The target is subunit IIA of the PTS lactose/cellobiose transporter from Gemella, or possibly one domain of it.

Target sequence: MIKITSMRLIAYAGEAKSKYITAINKAKESQYEEAEKLCLEGDSSFSLAHKVHQKLLTRTANGEELDMDLLLIHAEDQLMSTELFRTLSREFIDLYKRI

Starting minibinder: PSREEKIKAKKKEARKIADKITDLLQRWVDTDGELNEKLGAAMAEKNPDNKEIRELIIEQLKVSKKEKKETFKLLKKLIKVVAKIDKLEA

In silico complex, binder last:
Amino acid sequence: MIKITSMRLIAYAGEAKSKYITAINKAKESQYEEAEKLCLEGDSSFSLAHKVHQKLLTRTANGEELDMDLLLIHAEDQLMSTELFRTLSREFIDLYKRI
Amino acid sequence: PSREEKIKAKKKEARKIADKITDLLQRWVDTDGELNEKLGAAMAEKNPDNKEIRELIIEQLKVSKKEKKETFKLLKKLIKVVAKIDKLEA
């Protein structure tokens, strides 16, 4: 169950990162309205990743573990990289508008 | 050069750095996608090979560390150039 939950988190995080980088590429092409729409879609996927993350932490605290340490580290890393992409998508949309 | 010419040159410099970061983030997402597909497949096996799963996760953590380090290096350069633009436009 932790393996499946961790993979769901990773999948939602990946979907969010894909949306955020696509938004940045749209902003690079001066398509700012589409870029902002994609950021909102990324936020929806990221919100799902966070909800799954809370379930994972609850199950971990209750002793539901299988190869737990490494897979949890990976999931946390994916969540943090997604936060980086989210932040950069906003900053880069604003940046491309003015450069 | 005029103030406007200095601003235009600095914006071009900022654009080059921003494009490098954008390209880096795209390659990072592409690599993550490939490794996550392999990881999902490995975990879906009836009798998953834990060594294979660990190796895929470790490879992805190495990629994450490398790309994060390069991203922050380029962001530091970008922040300095943007600060110069802000000063010139003030």

Nothing here is measured in the laboratory: every structure and every change in binding is a computer prediction.

The first mutant is R15Q+I57L. In the binder's first helix, R15 hydrogen-bonds to the backbone of target K28 and lies against Y96 and I99. In the second helix, I57 rests on target L70, L71 and H74. Predicted binding is about the same, so the starting design remains the current lead. Leucine, an isomer of isoleucine, keeps the same partners, while Q15 retains only I99. Arginine's extra contacts may be worth little.

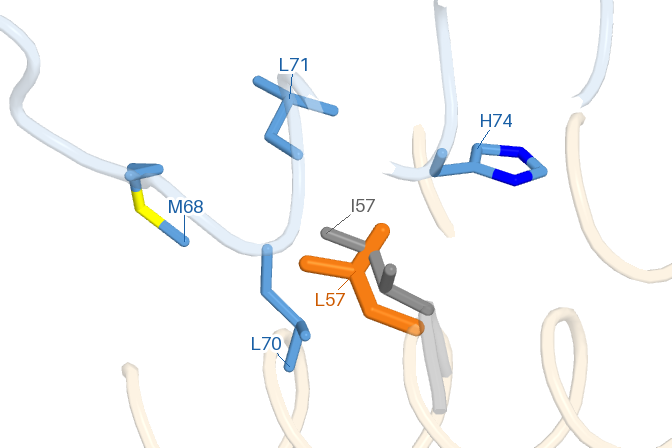
I57L beside target L70, L71 and H74, with the old side chain in gray, the new one in orange and the target's residues in blue. Each close-up shows one of several predicted models, with close polar atoms joined by dashes; the text follows the consensus of the predictions, so the two can differ.

K12A+N50Q changes a residue in each helix, neither in lasting contact with the target. This mutant is predicted to bind more tightly and becomes the current lead. A12 makes no regular contact and Q50 only grazes target K3, so the interface offers little explanation. Alanine and glutamine both suit helices, which might help.

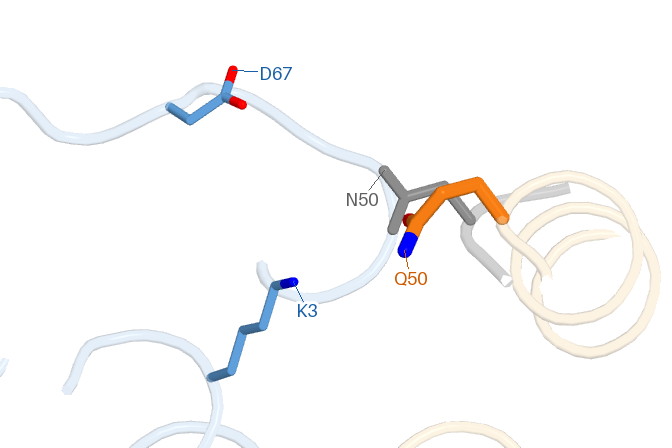
N50Q with target K3 and D67.

Next comes L24V+K80A+A83K, at three helical positions that do not engage the target. The prediction is essentially unchanged, and the mutations are dropped. The new side chains also stay clear of the target. Binder D23 loses its salt bridge to target K28, apparently at little cost.

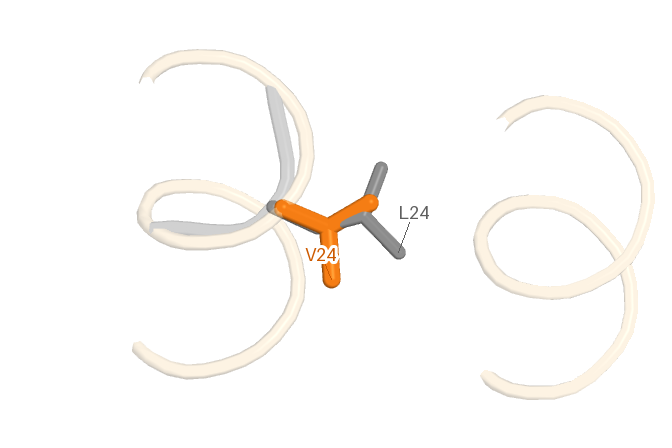
L24V, with no target residue near enough to be drawn.

A14S+A18Y replaces two alanines in the first helix. A14 touches target I99, while A18 sits against F92 and Y96 and has a backbone hydrogen bond with Y96. The pair is predicted to bind more weakly and is discarded. S14 hardly reaches I99. Y18 spreads across target I24, K28, F92, L95, Y96 and I99 and bonds to the F92 backbone, but the Y96 bond disappears, as does binder E89's salt bridge to target R98. More contact need not mean a better fit: the ring may crowd a spot where the helix approaches closely.

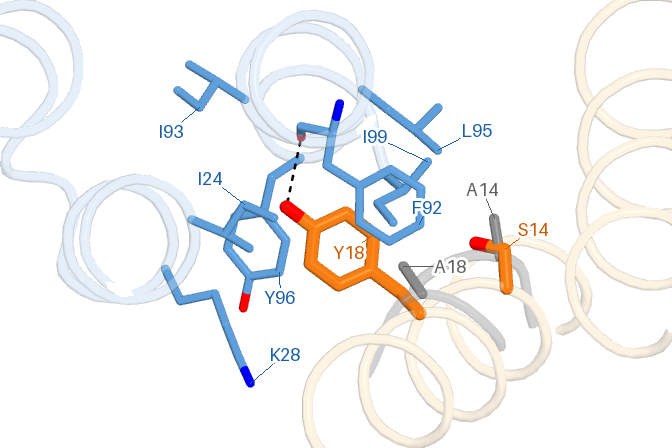
A18Y and A14S among target I24, K28, F92, L95, Y96 and I99.

In the second helix, F72M+L75V alters the phenylalanine covering target L84 and the leucine meeting L88 and F92. Predicted binding hardly moves, and the current lead stays. M72 has no stable partner and V75 just brushes L88, suggesting that these hydrophobic contacts are dispensable.

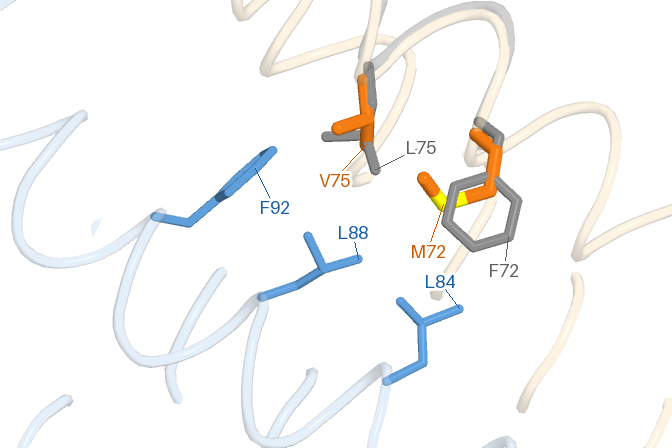
L75V and F72M opposite target L84, L88 and F92.

N36Q+Q60H+V82A involves both helices. Binder N36 and Q60 each hydrogen-bond to target H74, N36 also touches I10, and V82 skims L95 and R98. The mutant is predicted to bind more tightly, so all three mutations enter the current lead. H60 lies against H74 and bonds to both H74 and Q78, whereas Q36 and A82 make only glancing contacts. Binder D32 loses a bond to Q78, and the E89 salt bridge goes too. Histidine, able to donate and accept hydrogen bonds, is a plausible source of the gain, though it is not tested alone.

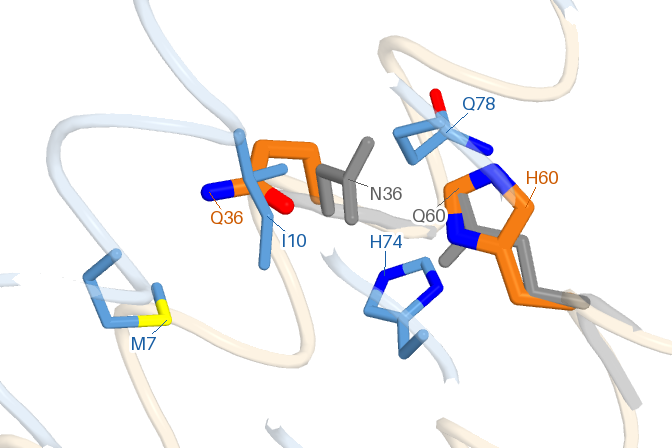
N36Q and Q60H near target M7, I10, H74 and Q78.

In A18D+Q26N+I85Q, the binder gives up the alanine against target Y96, a glutamine that touches I21 and bonds to N25, and an isoleucine at the fringe of R98. This mutant is predicted to bind far more weakly and is rejected. It cannot be placed reliably on the target, so its contacts are unknown. Burying a charge at position 18, among aromatic and aliphatic side chains, is one possible cause.

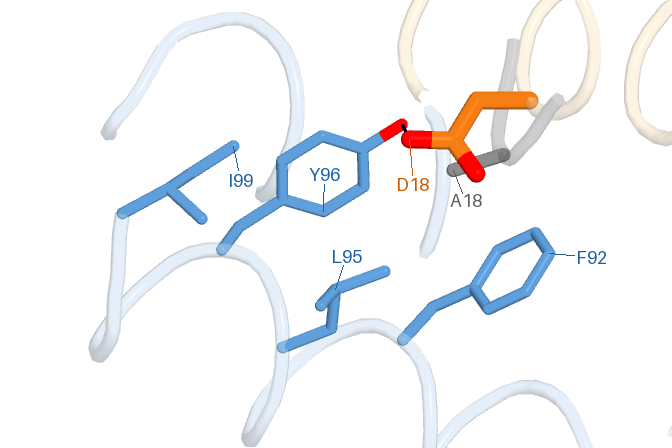
A18D with target F92, L95, Y96 and I99.

R15W+G40K lies in the first helix, where R15 reaches target K28, Y96 and I99, and G40 lightly touches M7. Weaker binding is predicted, leaving the current lead in place. K40 is as peripheral as the glycine. W15 keeps arginine's neighbors without its hydrogen bond, and binder A18 and D19 both lose their bonds to target Y96, although D19 gains a salt bridge to K28. Since Q15 is tolerated without the arginine's bond, tryptophan's bulk seems a likelier problem.

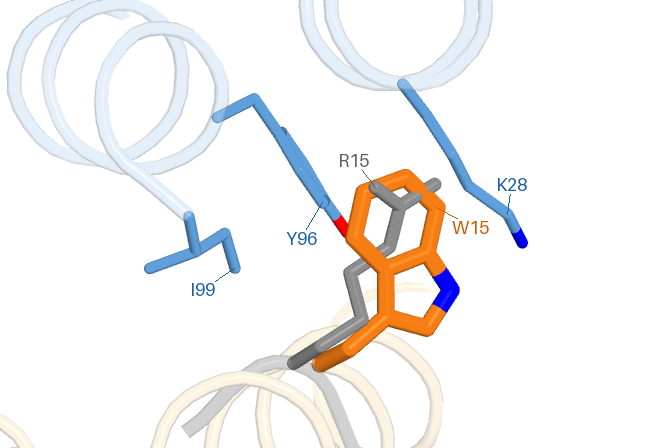
R15W next to target K28, Y96 and I99.

D19N+L25V stays in that helix. D19 leans on target K28 and bonds to Y96, and L25 fits among I21, F85 and L88. Together the mutations are predicted to weaken binding, and neither is kept. N19 preserves the contacts, though without the charge, but V25 no longer reaches L88. The shorter side chain probably underfills this hydrophobic patch.

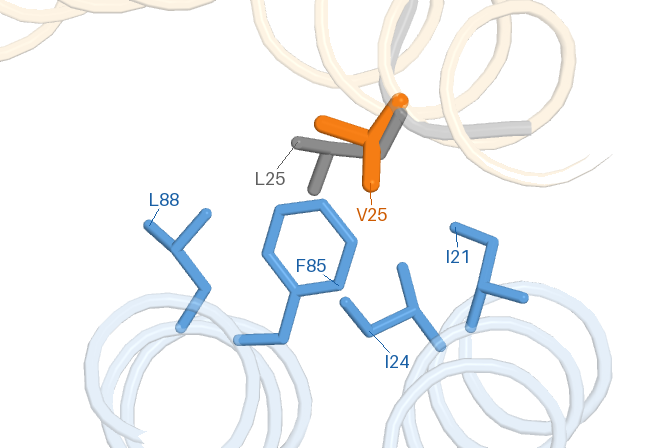
L25V facing target I21, I24, F85 and L88.

Q36N+I53K restores asparagine where glutamine grazes target M7, I10 and H74, and changes a second-helix isoleucine with no regular partner. The result is predicted to bind more tightly and takes over as the current lead. N36 recovers its hydrogen bond to H74, perhaps because the shorter amide fits the distance. K53 lands near target K3, a pairing of like charges that does not explain a gain.

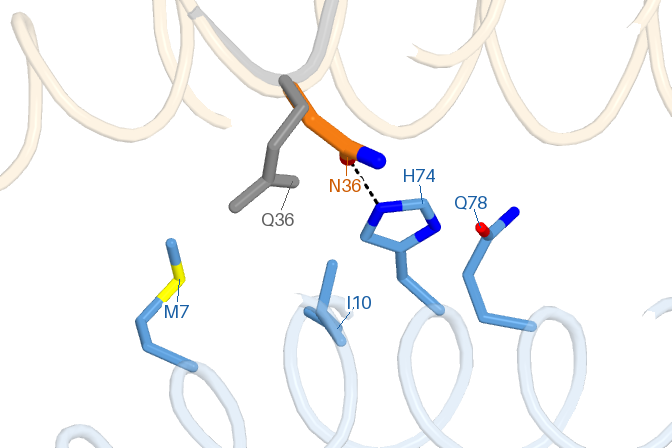
Q36N with target M7, I10, H74 and Q78.

R15N+N36S+I57S shortens three binder side chains. R15 now lies on target Y96 and I99 and bonds to the I99 backbone, N36 bonds to H74, and I57 covers L70, L71 and H74. Predicted binding is much weaker, and the mutant is set aside. S36 still bonds to H74, but N15 retains only I99 and S57 only L70. Binder R54 and I58 also leave L70. Because Q15 and L57 are tolerated together, the loss of hydrophobic bulk at 57 is the leading suspect.

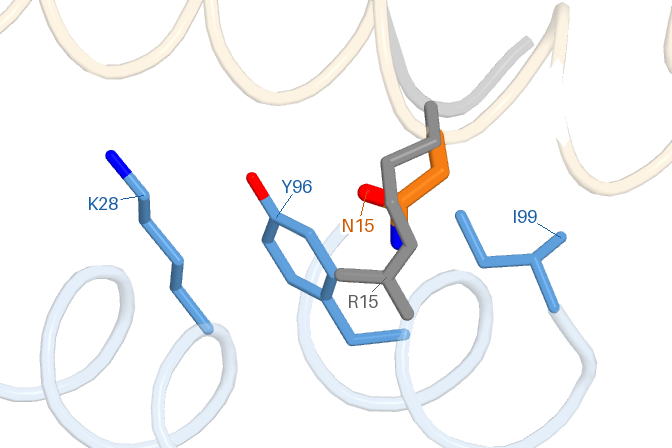
R15N near target K28, Y96 and I99.

K46A+R54D+A82V changes a loop lysine that does not engage the target, a second-helix arginine resting on target L70, and the alanine just touching R98. This combination is predicted to bind more tightly and is carried forward as the current lead. A46 has no partner, D54 still meets L70, V82 skims L95 and R98, and binder E89 regains its salt bridge to R98. That bridge may help, as may having less positive charge near binder K53 and target K3.

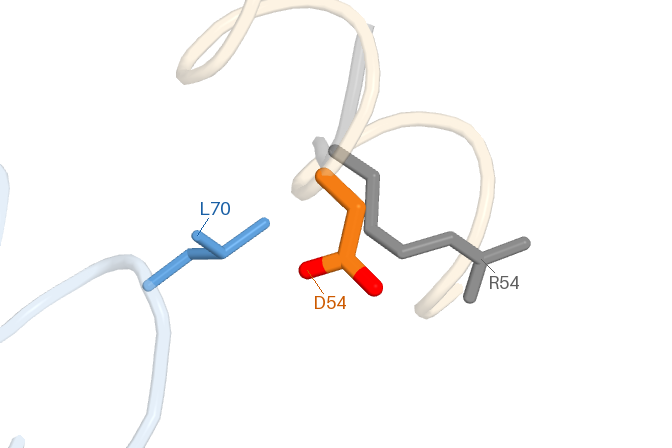
R54D beside target L70.

Q26V+D54F+H60L makes three polar binder positions hydrophobic. Q26 touches target I21 and bonds to N25, D54 meets L70, and H60 bonds to H74 and Q78. The mutant is predicted to bind more weakly, so the current lead holds. V26 keeps only I21, F54 finds no new partner, and L60 loses steady contact altogether. Neither valine nor leucine has a side chain that can hydrogen-bond, which probably accounts for the decline.

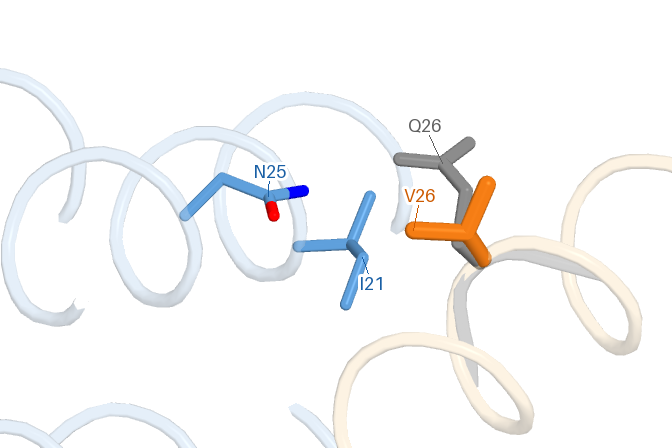
Q26V with target I21 and N25.

K53I+D54K changes the binder's lysine near target K3 and the adjacent aspartate on L70. It is predicted to bind more weakly and is not adopted. I53 makes no regular contact, while K54 still touches L70. Removing a repulsion at 53 evidently does not ensure a gain. The contacts do not explain the result, though it fits a preference for negative charge at 54.

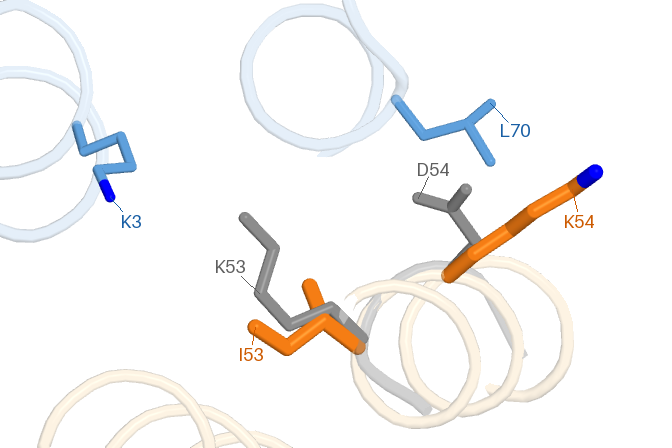
D54K and K53I near target K3 and L70.

In A18M+L25Q+L75M, the original binder residues contact target Y96 (A18), I21, F85 and L88 (L25), and L88 and F92 (L75). The prediction is for weaker binding, and the mutant is dropped. M18 adds F92, L95 and I99, and M75 keeps leucine's partners, but Q25 loses I21. Farther away, binder H60 loses its bond to target H74, and L61 leaves I73 and D77. A polar amide in the hydrophobic patch, crowding at 18, or both could be responsible.

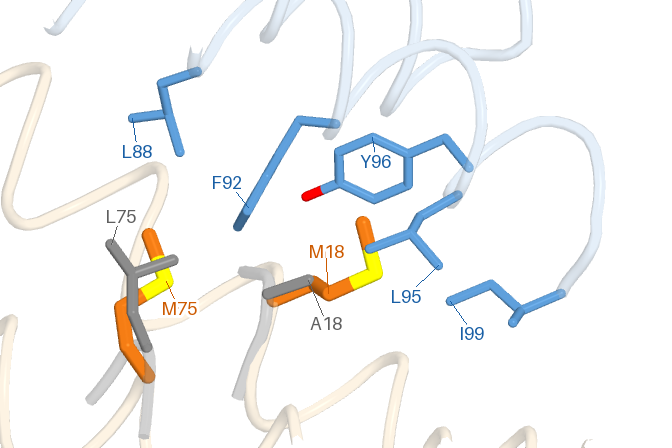
A18M and L75M against target L88, F92, L95, Y96 and I99.

K53F+D86E replaces the second-helix lysine near target K3 and lengthens the aspartate paired with R98. Predicted binding is about level, so the current lead is retained. E86 preserves the salt bridge, and F53 settles against K3 and L71. These gains may be offset elsewhere, as binder N36 loses its bond to target H74, L25 leaves I21, and W28 leaves S81.

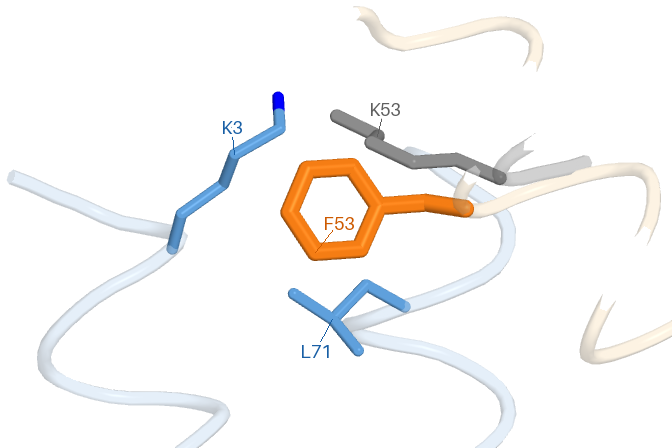
K53F with target K3 and L71.

L25D+S64M changes the leucine among target I21, F85 and L88, along with a second-helix serine bonded to D77. This pair is predicted to bind more weakly and is discarded. D25 keeps only F85, M64 has no stable partner, and binder H60 loses hold of target H74 and Q78. A carboxylate is likely a poor match for the hydrophobic patch, and methionine cannot replace serine's hydroxyl.

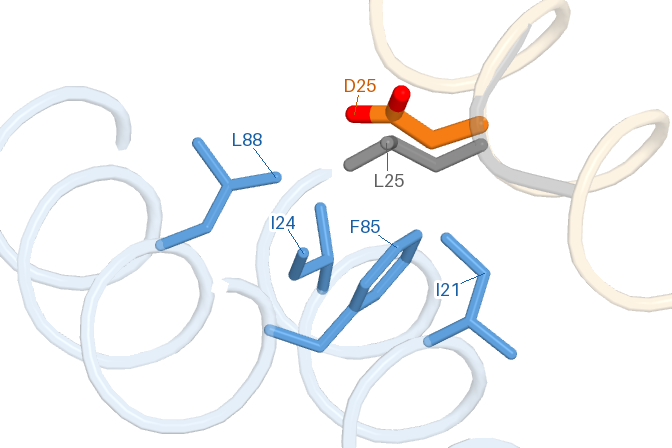
L25D facing target I21, I24, F85 and L88.

A14D+D54R+E89L alters charge at three binder sites: A14 against target I99, D54 against L70, and E89 paired with R98. Far weaker binding is predicted, and none of the mutations is kept. D14 and R54 retain the same neighbors, while L89 loses the salt bridge. Earlier leads manage with R54 and without that bridge, so the charge pressed against I99 may add to the penalty.

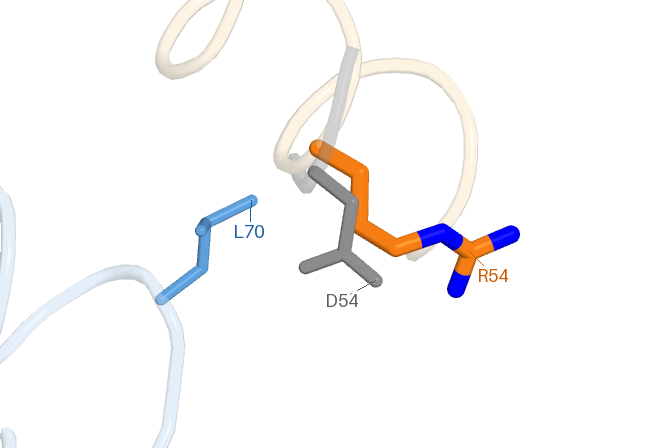
D54R beside target L70.

D19M+W28M+N36V falls entirely in the first helix. D19 touches target K28 and bonds to Y96, W28 spans S81, L84 and F85, and N36 touches I10 and bonds to H74. The mutant is predicted to bind more weakly and does not displace the current lead. M19 keeps only K28, M28 only F85 and V36 only I10, and binder A18 also leaves Y96. Lost hydrogen bonds and the missing broad ring probably both matter.

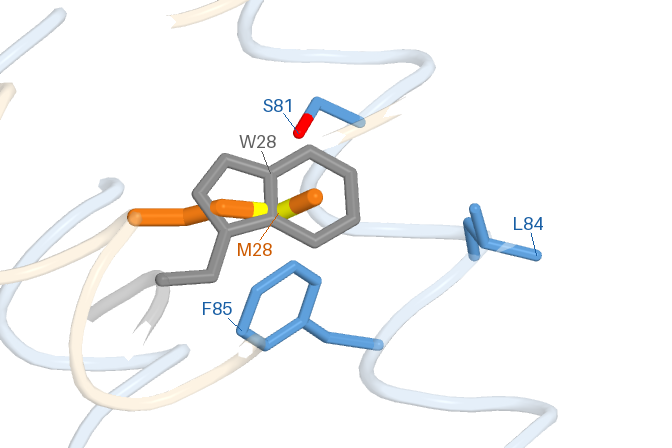
W28M opposite target S81, L84 and F85.

The best design overall is the lead established by K46A+R54D+A82V. It differs from the start by K12A+K46A+N50Q+I53K+R54D+Q60H and is predicted to bind far more tightly, with a confidently modelled interface.

Final sequence: PSREEKIKAKKAEARKIADKITDLLQRWVDTDGELNEKLGAAMAEANPDQKEKDELIIEHLKVSKKEKKETFKLLKKLIKVVAKIDKLEA

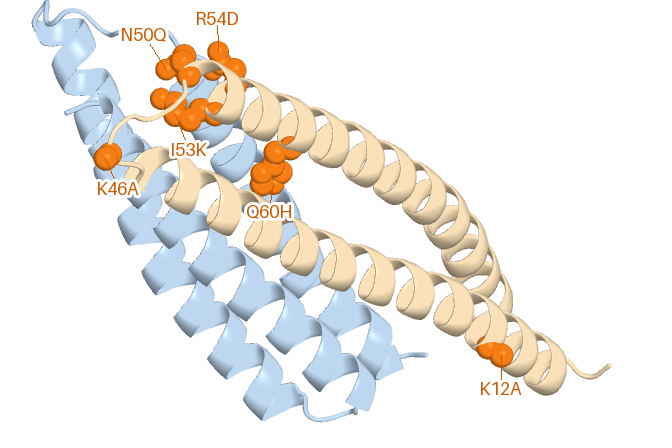
The final complex, with the target in pale blue, the binder in pale orange and the side chains that differ from the start as orange spheres.

What the predictions favor against this target is hydrophobic packing flanked by well-placed polar groups, although every mutant combines mutations and individual roles remain inferences. The binder's first helix does best with L25 among target I21, F85 and L88, the broad W28 ring over S81, L84 and F85, and small alanines at 14 and 18 near I99 and Y96. In the second helix, isoleucine or leucine at 57 covers target L70, L71 and H74.

The favored polar partners are binder D19 for target Y96, Q26 for N25, N36 and H60 for H74 (with H60 also reaching Q78), S64 for D77, and acids at 86 and 89 for R98. Aspartate is preferred at 54, for reasons the contacts leave unclear, while 24, 72, 75, 80 and 83 appear tolerant. The predictions argue against charge at 14, 18 or 25, extra bulk at 15 or 18, smaller side chains at 25, 28 or 57, and replacing the hydrogen-bonding residues with hydrophobic ones.